The target is a putative N-acetylmannosamine-6-phosphate 2-epimerase from Actinomycetes. Its binding site is a largely helical, alanine-rich surface, with polar and charged side chains on the helices and on the neighbouring strands and loops.

Target sequence: MLTREEHLAALRHGLVVSCQAYPGEPLRRADVTAAMAQAVVEGGACAVRVQGTADIAATRQAVDVPIIGLIKYGHDGVYITPSVAHARACVLAGADIVAIDATLRPRGNNETFADAVTAIHEEFPWALVMADCASLEDAVAAEAAGADIIGTTLAGYTPGYAHAREKTAGPDVEFIKEVIAQVHAPVLVEGRLHHPEDVENVLALGAYAACVGTAITHPTTITSWFVPGSNK

Starting design, a 75-residue minibinder: MRRVFALAPRRPRSGPLAGRLERYLVVAYQNEDGVNILEIYAVSDDSPTLVGRIEEDEEFDEAAVRFFDERLAAR

Backbone model:
Amino acid sequence: MLTREEHLAALRHGLVVSCQAYPGEPLRRADVTAAMAQAVVEGGACAVRVQGTADIAATRQAVDVPIIGLIKYGHDGVYITPSVAHARACVLAGADIVAIDATLRPRGNNETFADAVTAIHEEFPWALVMADCASLEDAVAAEAAGADIIGTTLAGYTPGYAHAREKTAGPDVEFIKEVIAQVHAPVLVEGRLHHPEDVENVLALGAYAACVGTAITHPTTITSWFVPGSNK
Amino acid sequence: MRRVFALAPRRPRSGPLAGRLERYLVVAYQNEDGVNILEIYAVSDDSPTLVGRIEEDEEFDEAAVRFFDERLAAR
């Protein structure tokens, strides 16, 4: 069993790969997720990010790298690991790091992000909490709550993000720079990393690690980029 | 698919779950009809007992979350 420090060190300056199929997609199967995770680890991923209890459990058996686990529930407000019970289930299914929506949006229960951080740190000495953030305010608050990793995961995806950058513009470099400058916790950059140079660039800005999903593990979307006549 | 995954037992060190003797083995596979199955075994004295079985549907993860939450509360 690795310590929190050992799990965190495994991510340093590395590539995390998000292996998530959406509901209804042909690849939405635990065995497929596990095989995808094996493949990206063979390609050099230092860790994987996985959604759902079955997928986490299957992936835990298939790879030795750290697993960032989450559970999506609902479509409005906070839906990434929206309760302490969801966070516990991620760790019990085999996650080393649990990713939790850390935005300041209402959670629909009497819990706070800080409650989840406290519960996971107390109950699971090996487990890390990653805060999925949409704004600098989210990131600063999540660090103050004791999050181990600050993620840029939700930039441009929240309803209150009226000034969201264009989705085709690549990573939100100005947001990334602001977060890295203001927080002391490791920053994991995720979102709109489509090319190898995007990974190199965010690491050069001071990101602790970079996470790529769609451009590696979502062939439906990748195929659409190659269809003749498409704009991407 | 008939892949059986065995997880190392995970036992909380502190908090409301500390000191529990029960260990869990989580098995994920796909049945003959292509349906994802999650089986949860409680392991005592190296003897696994099936304590939960969940088939994938729109409530799949919520059923697993409730199972873990209820199992831990029941002691």

Every structure and effect described here is computed rather than measured, and rests on how a structure-predicting model rates the interface.

In the starting model, the binder's helix lies against target Thr53, Ala54 and the helical stretch from Ala85 to Leu92. The binder's strands and an early loop reach target Ala57, Gln61 and the region from Glu122 to Trp126. Each step mutates the best design so far, called the reference, and is compared with it.

## Step 1: D69L

D69L scores far below the reference. Binder Asp69, on the helix, makes only glancing contact with target Ala85 and Arg88. The leucine variant cannot be placed reliably on the target, so its contacts are unknown. Removing a negative charge near an arginine may be costly, though such light contacts hardly explain so large a drop.

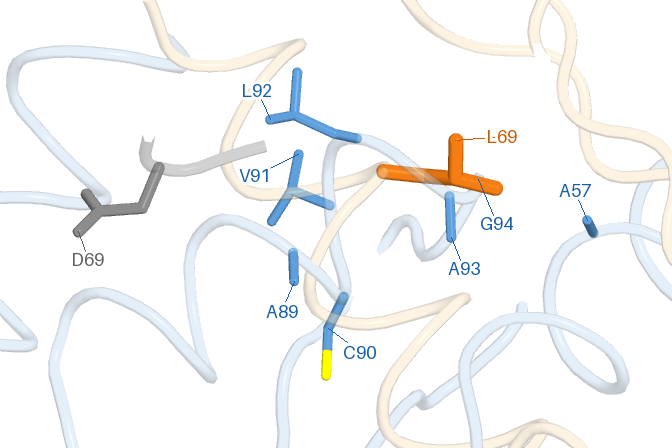
D69L laid onto the reference pose, with the old side chain in gray, the new one in orange and target residues, including Ala89, Leu92 and Ala93, in blue. In every panel, a dashed line is a polar contact in that particular model; the text counts only contacts that most of the models share.

## Step 2: D61S/E62D

The double mutation D61S/E62D scores below the reference. On the binder's helix, Asp61 hydrogen-bonds to target Gln51 and to both the side chain and backbone of Thr53, while resting against Gly52 and Ile71. Its neighbour Glu62 lies against target Tyr73 and hydrogen-bonds to His86. No dependable arrangement is predicted for the variant. Both new side chains are shorter and may fail to reach their partners, but this step cannot separate their effects.

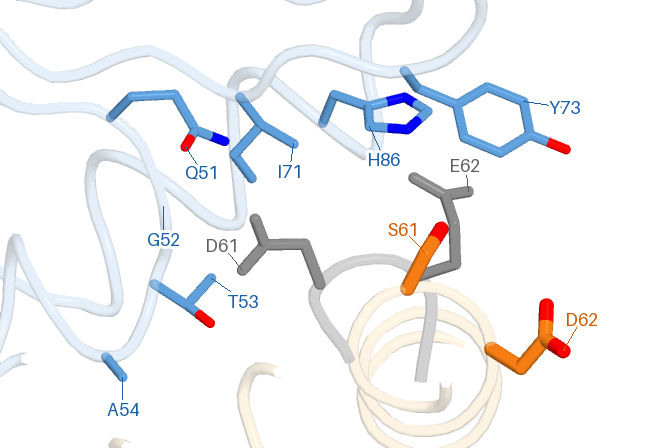
D61S/E62D superimposed on the reference pose, beside target Gln51, Thr53, Tyr73 and His86.

## Step 3: D61I/E62G

With D61I/E62G, the design scores far below the reference. Its position on the target is uncertain, but neither replacement has a side chain that could keep the hydrogen bonds to target Gln51, Thr53 and His86. Glycine also tends to destabilize helices, so either mutation, or both, could be responsible.

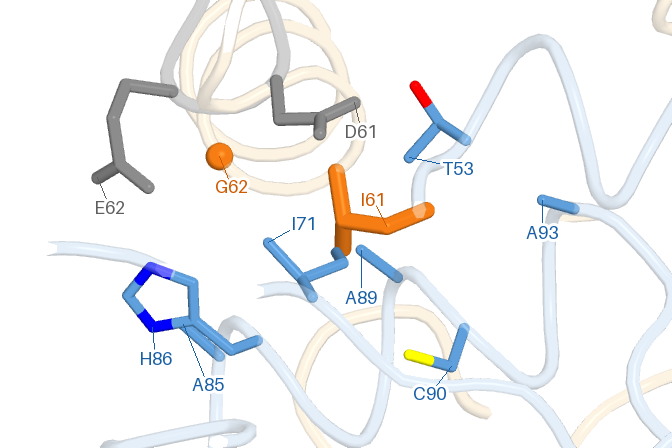
D61I/E62G laid onto the reference pose, with target Thr53, Ile71 and His86.

## Step 4: D61L

D61L alone scores far below the reference. Leucine branches at the same point as aspartate, but has methyl groups in place of the oxygens that engage target Gln51 and Thr53. The prediction leaves the complex unresolved. A reasonable inference is that this spot needs hydrogen-bond acceptors, and that a similar outline is not enough.

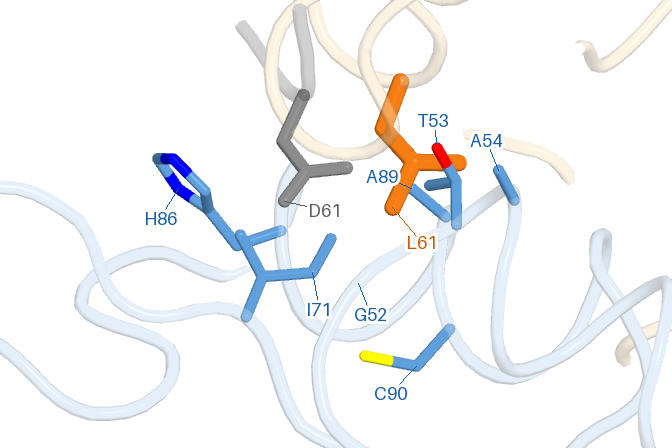
D61L overlaid on the reference pose, near target Gly52, Thr53 and Ile71.

## Step 5: V65I

The V65I variant scores below the reference. Binder Val65, one helical turn beyond Asp61, sits against target Ala85 and His86. Isoleucine adds just one carbon, yet the variant has no trustworthy placement. The helices may meet too closely here to accept the extra bulk.

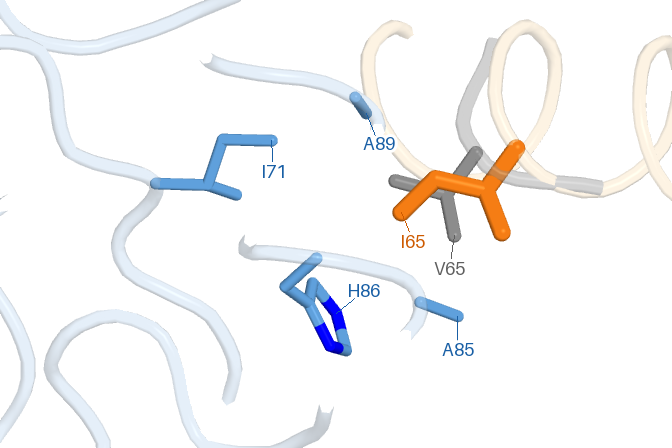
V65I with target Ile71, Ala85, His86 and Ala89.

## Step 6: E62D

On its own, E62D scores below the reference. Aspartate keeps the charge of binder Glu62 but is one methylene shorter. The new contacts cannot be read with confidence, though the result suggests that charge is insufficient without the length to reach target Tyr73 and His86. This mutation may also account for some of the loss in step 2.

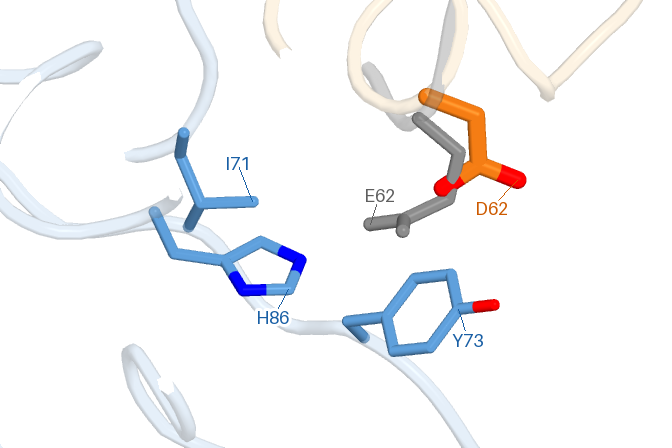
E62D beside target Ile71, Tyr73 and His86.

## Step 7: R10Y

R10Y scores below the reference. From its loop, binder Arg10 forms a salt bridge with target Asp96 and leans on Met1 and Trp126, although it also lies near the like charge of target Arg60. Tyrosine removes both the attraction and the repulsion, and the model finds no convincing fit for the variant. The lost salt bridge plausibly outweighs any relief.

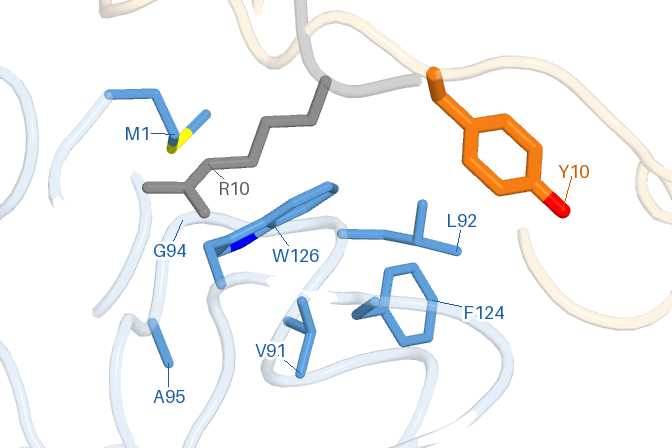
R10Y laid onto the reference pose, with target Met1, Phe124 and Trp126.

## Step 8: D61I

The single mutation D61I scores far below the reference. Isoleucine cannot reproduce the hydrogen bonds from binder Asp61 to target Gln51 and Thr53, and the binder's placement is again doubtful. The glycine of step 3 is therefore not needed for a large loss, and leucine and isoleucine both point to a polar requirement.

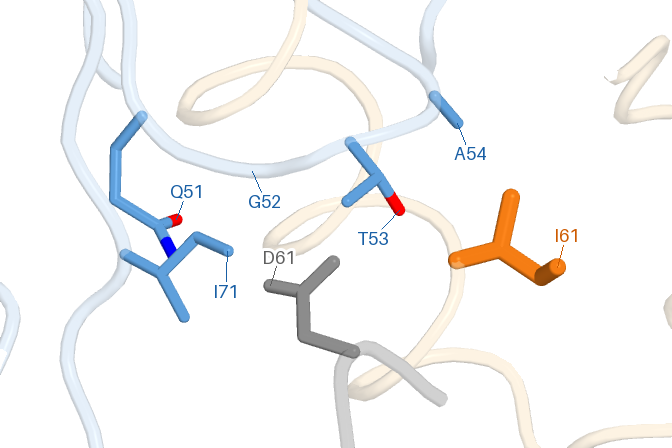
D61I superimposed on the reference pose, near target Gln51, Thr53 and Ile71.

## Step 9: D69Y

With D69Y, the binder scores far below the reference. Tyrosine offers more surface than binder Asp69, which only brushes target Ala85 and Arg88, but no reliable complex emerges. Since an aliphatic and an aromatic replacement both fare badly, the cause may be what they share: greater bulk and no negative charge.

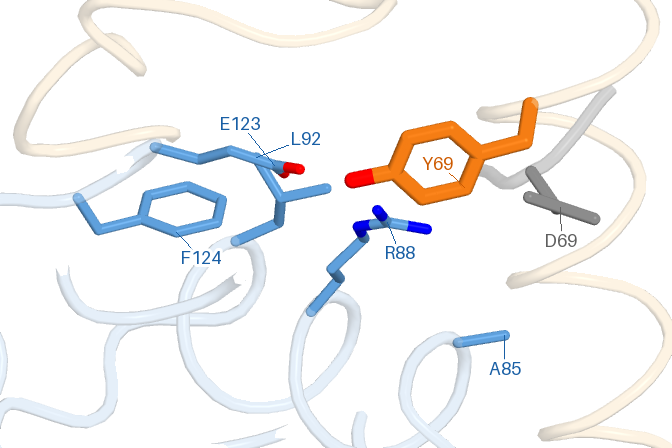
D69Y with target Ala85, Arg88 and Leu92.

## Step 10: L7I

L7I scores about level with the reference. Leu7, in a binder loop, touches target Ala57, and isoleucine does the same. This contact seems indifferent to where the side chain branches. The mutation is not kept, and the starting design remains the reference.

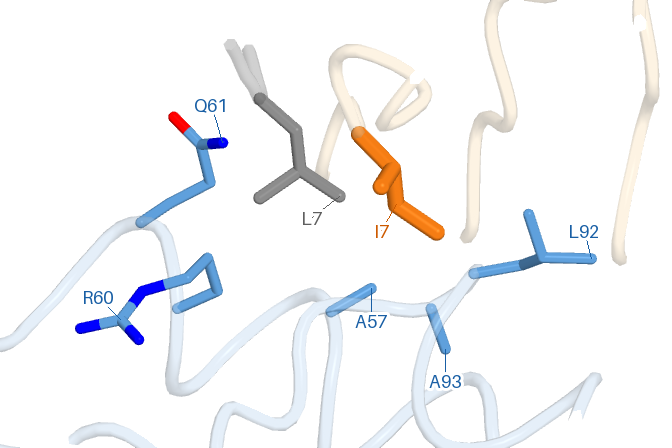
L7I beside target Ala57, Arg60 and Gln61.

## Step 11: L7P/L72F

The pair L7P/L72F scores above the reference, and both mutations are carried forward. Binder Pro7 gives up the contact with target Ala57 and finds no lasting replacement. On the binder's helix, Leu72 only grazes target Leu92, whereas Phe72 rests against target Arg88 and Glu123.

The binder also shifts on the target. Its Tyr24 now meets target Leu92 and its Asp69 forms a salt bridge with target Arg88, while its Arg10 leaves target Trp126. The aromatic ring may fill space along the carbon portions of the charged side chains, and proline may reshape the loop, but neither mutation can be credited alone.

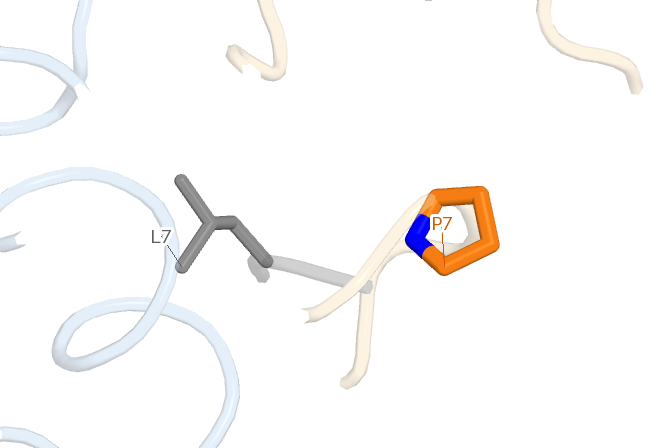
L7P, with the old binder laid onto the new pose and no target residue close enough to be drawn.

## Step 12: P16I

P16I scores above the reference and is retained. Since the shift, binder Pro16, in the first strand, has only marginal contact with target Trp126. Ile16 lies against target Glu123 and makes a backbone-to-backbone hydrogen bond with it. Nearby, binder Arg13 gains a hydrogen bond to the backbone of target Ala95 and contact with Trp126, and binder Ser14 gains a backbone hydrogen bond with that tryptophan.

Proline lacks an amide hydrogen and restricts the backbone, so replacing it probably lets this segment settle against the target. How much depends on isoleucine in particular is untested.

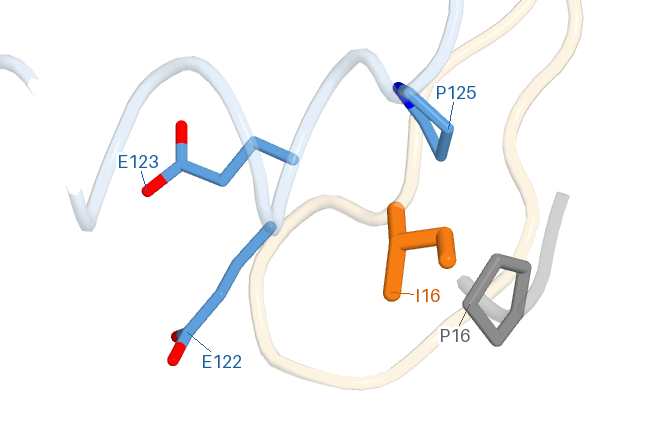
P16I, with the old binder laid onto the new pose, beside target Glu122, Glu123 and Pro125.

## Step 13: D61I

Made in the updated design, D61I scores far below the reference. Binder Asp61 still holds its hydrogen bonds to target Gln51 and Thr53 in the reference, while the isoleucine variant has no well-defined binding mode. The contacts gained elsewhere apparently cannot make up for this polar anchor.

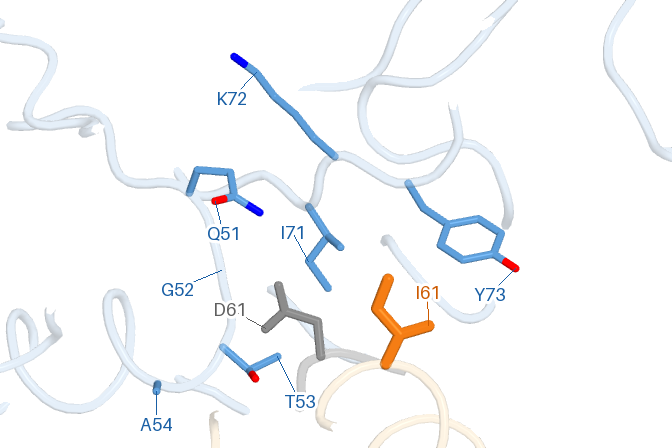
D61I laid onto the reference pose, with target Gln51, Thr53, Ile71 and Tyr73.

## Step 14: D61S

D61S by itself scores far below the reference. Serine can hydrogen-bond, but it is neutral and probably too short to engage target Gln51 and Thr53 as aspartate does. The modelled complex is too uncertain to confirm this. The drop is larger than for D61S/E62D in step 2, but the references differ, so the comparison does not show that E62D compensates.

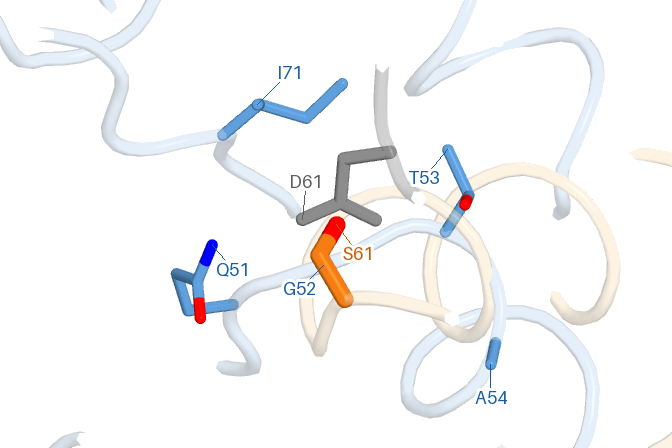
D61S overlaid on the reference pose, near target Gln51, Gly52 and Thr53.

## Step 15: D57P

The D57P variant scores above the reference and replaces it. Neither aspartate nor proline at this binder loop position makes persistent contact with the target, although binder Tyr24 gains contact with target Phe124. Local contacts do not explain the improvement. Proline may stiffen the loop leading into the helix and so influence how the binder sits.

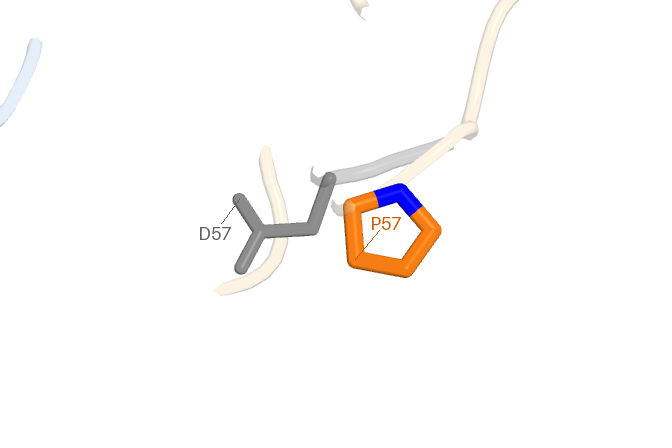
D57P, with no target residue near enough to be drawn.

## The resulting design

The best design carries L7P/P16I/D57P/L72F. It scores far above the starting design, and its interface is predicted with confidence.

Final sequence: MRRVFAPAPRRPRSGILAGRLERYLVVAYQNEDGVNILEIYAVSDDSPTLVGRIEEPEEFDEAAVRFFDERFAAR

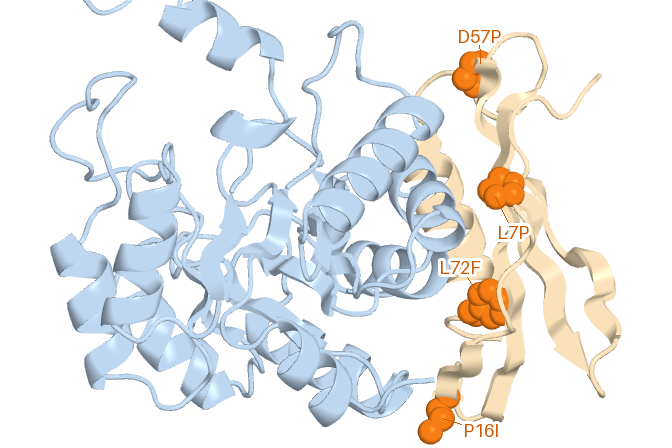
The whole final complex, with the target in pale blue, the binder in pale orange and the side chains of L7P/P16I/D57P/L72F as orange spheres.

## What this target wants

The predictions favor a binder helix with precisely placed acidic side chains. Binder position 61 needs aspartate, facing target Gln51 and Thr53, and position 62 prefers the reach of glutamate toward target Tyr73 and His86. Binder Asp69 pairs with target Arg88 in the final model and is worth keeping, however peripheral it first appears. Among these charges, the binder's compact Val65 fits against target Ala85, His86 and Ala89.

Aromatic residues extend the modelled interface, with binder Tyr24, Phe68 and Phe72 finally gathering around target Leu92, though none is tested alone. Along the first strand, the predictions favor isoleucine over proline at binder position 16, where the backbone pairs with target Glu123. Binder Arg10 and Arg13 end up in salt bridges with target Asp64 and Asp96, respectively. Proline suits the loop at binder position 57 and is at least compatible with position 7 alongside Phe72.

The binder changes to avoid, by these predictions, are leucine, isoleucine or serine at 61, a shorter side chain at 62, extra bulk at 65, large uncharged residues at 69, and tyrosine in place of Arg10.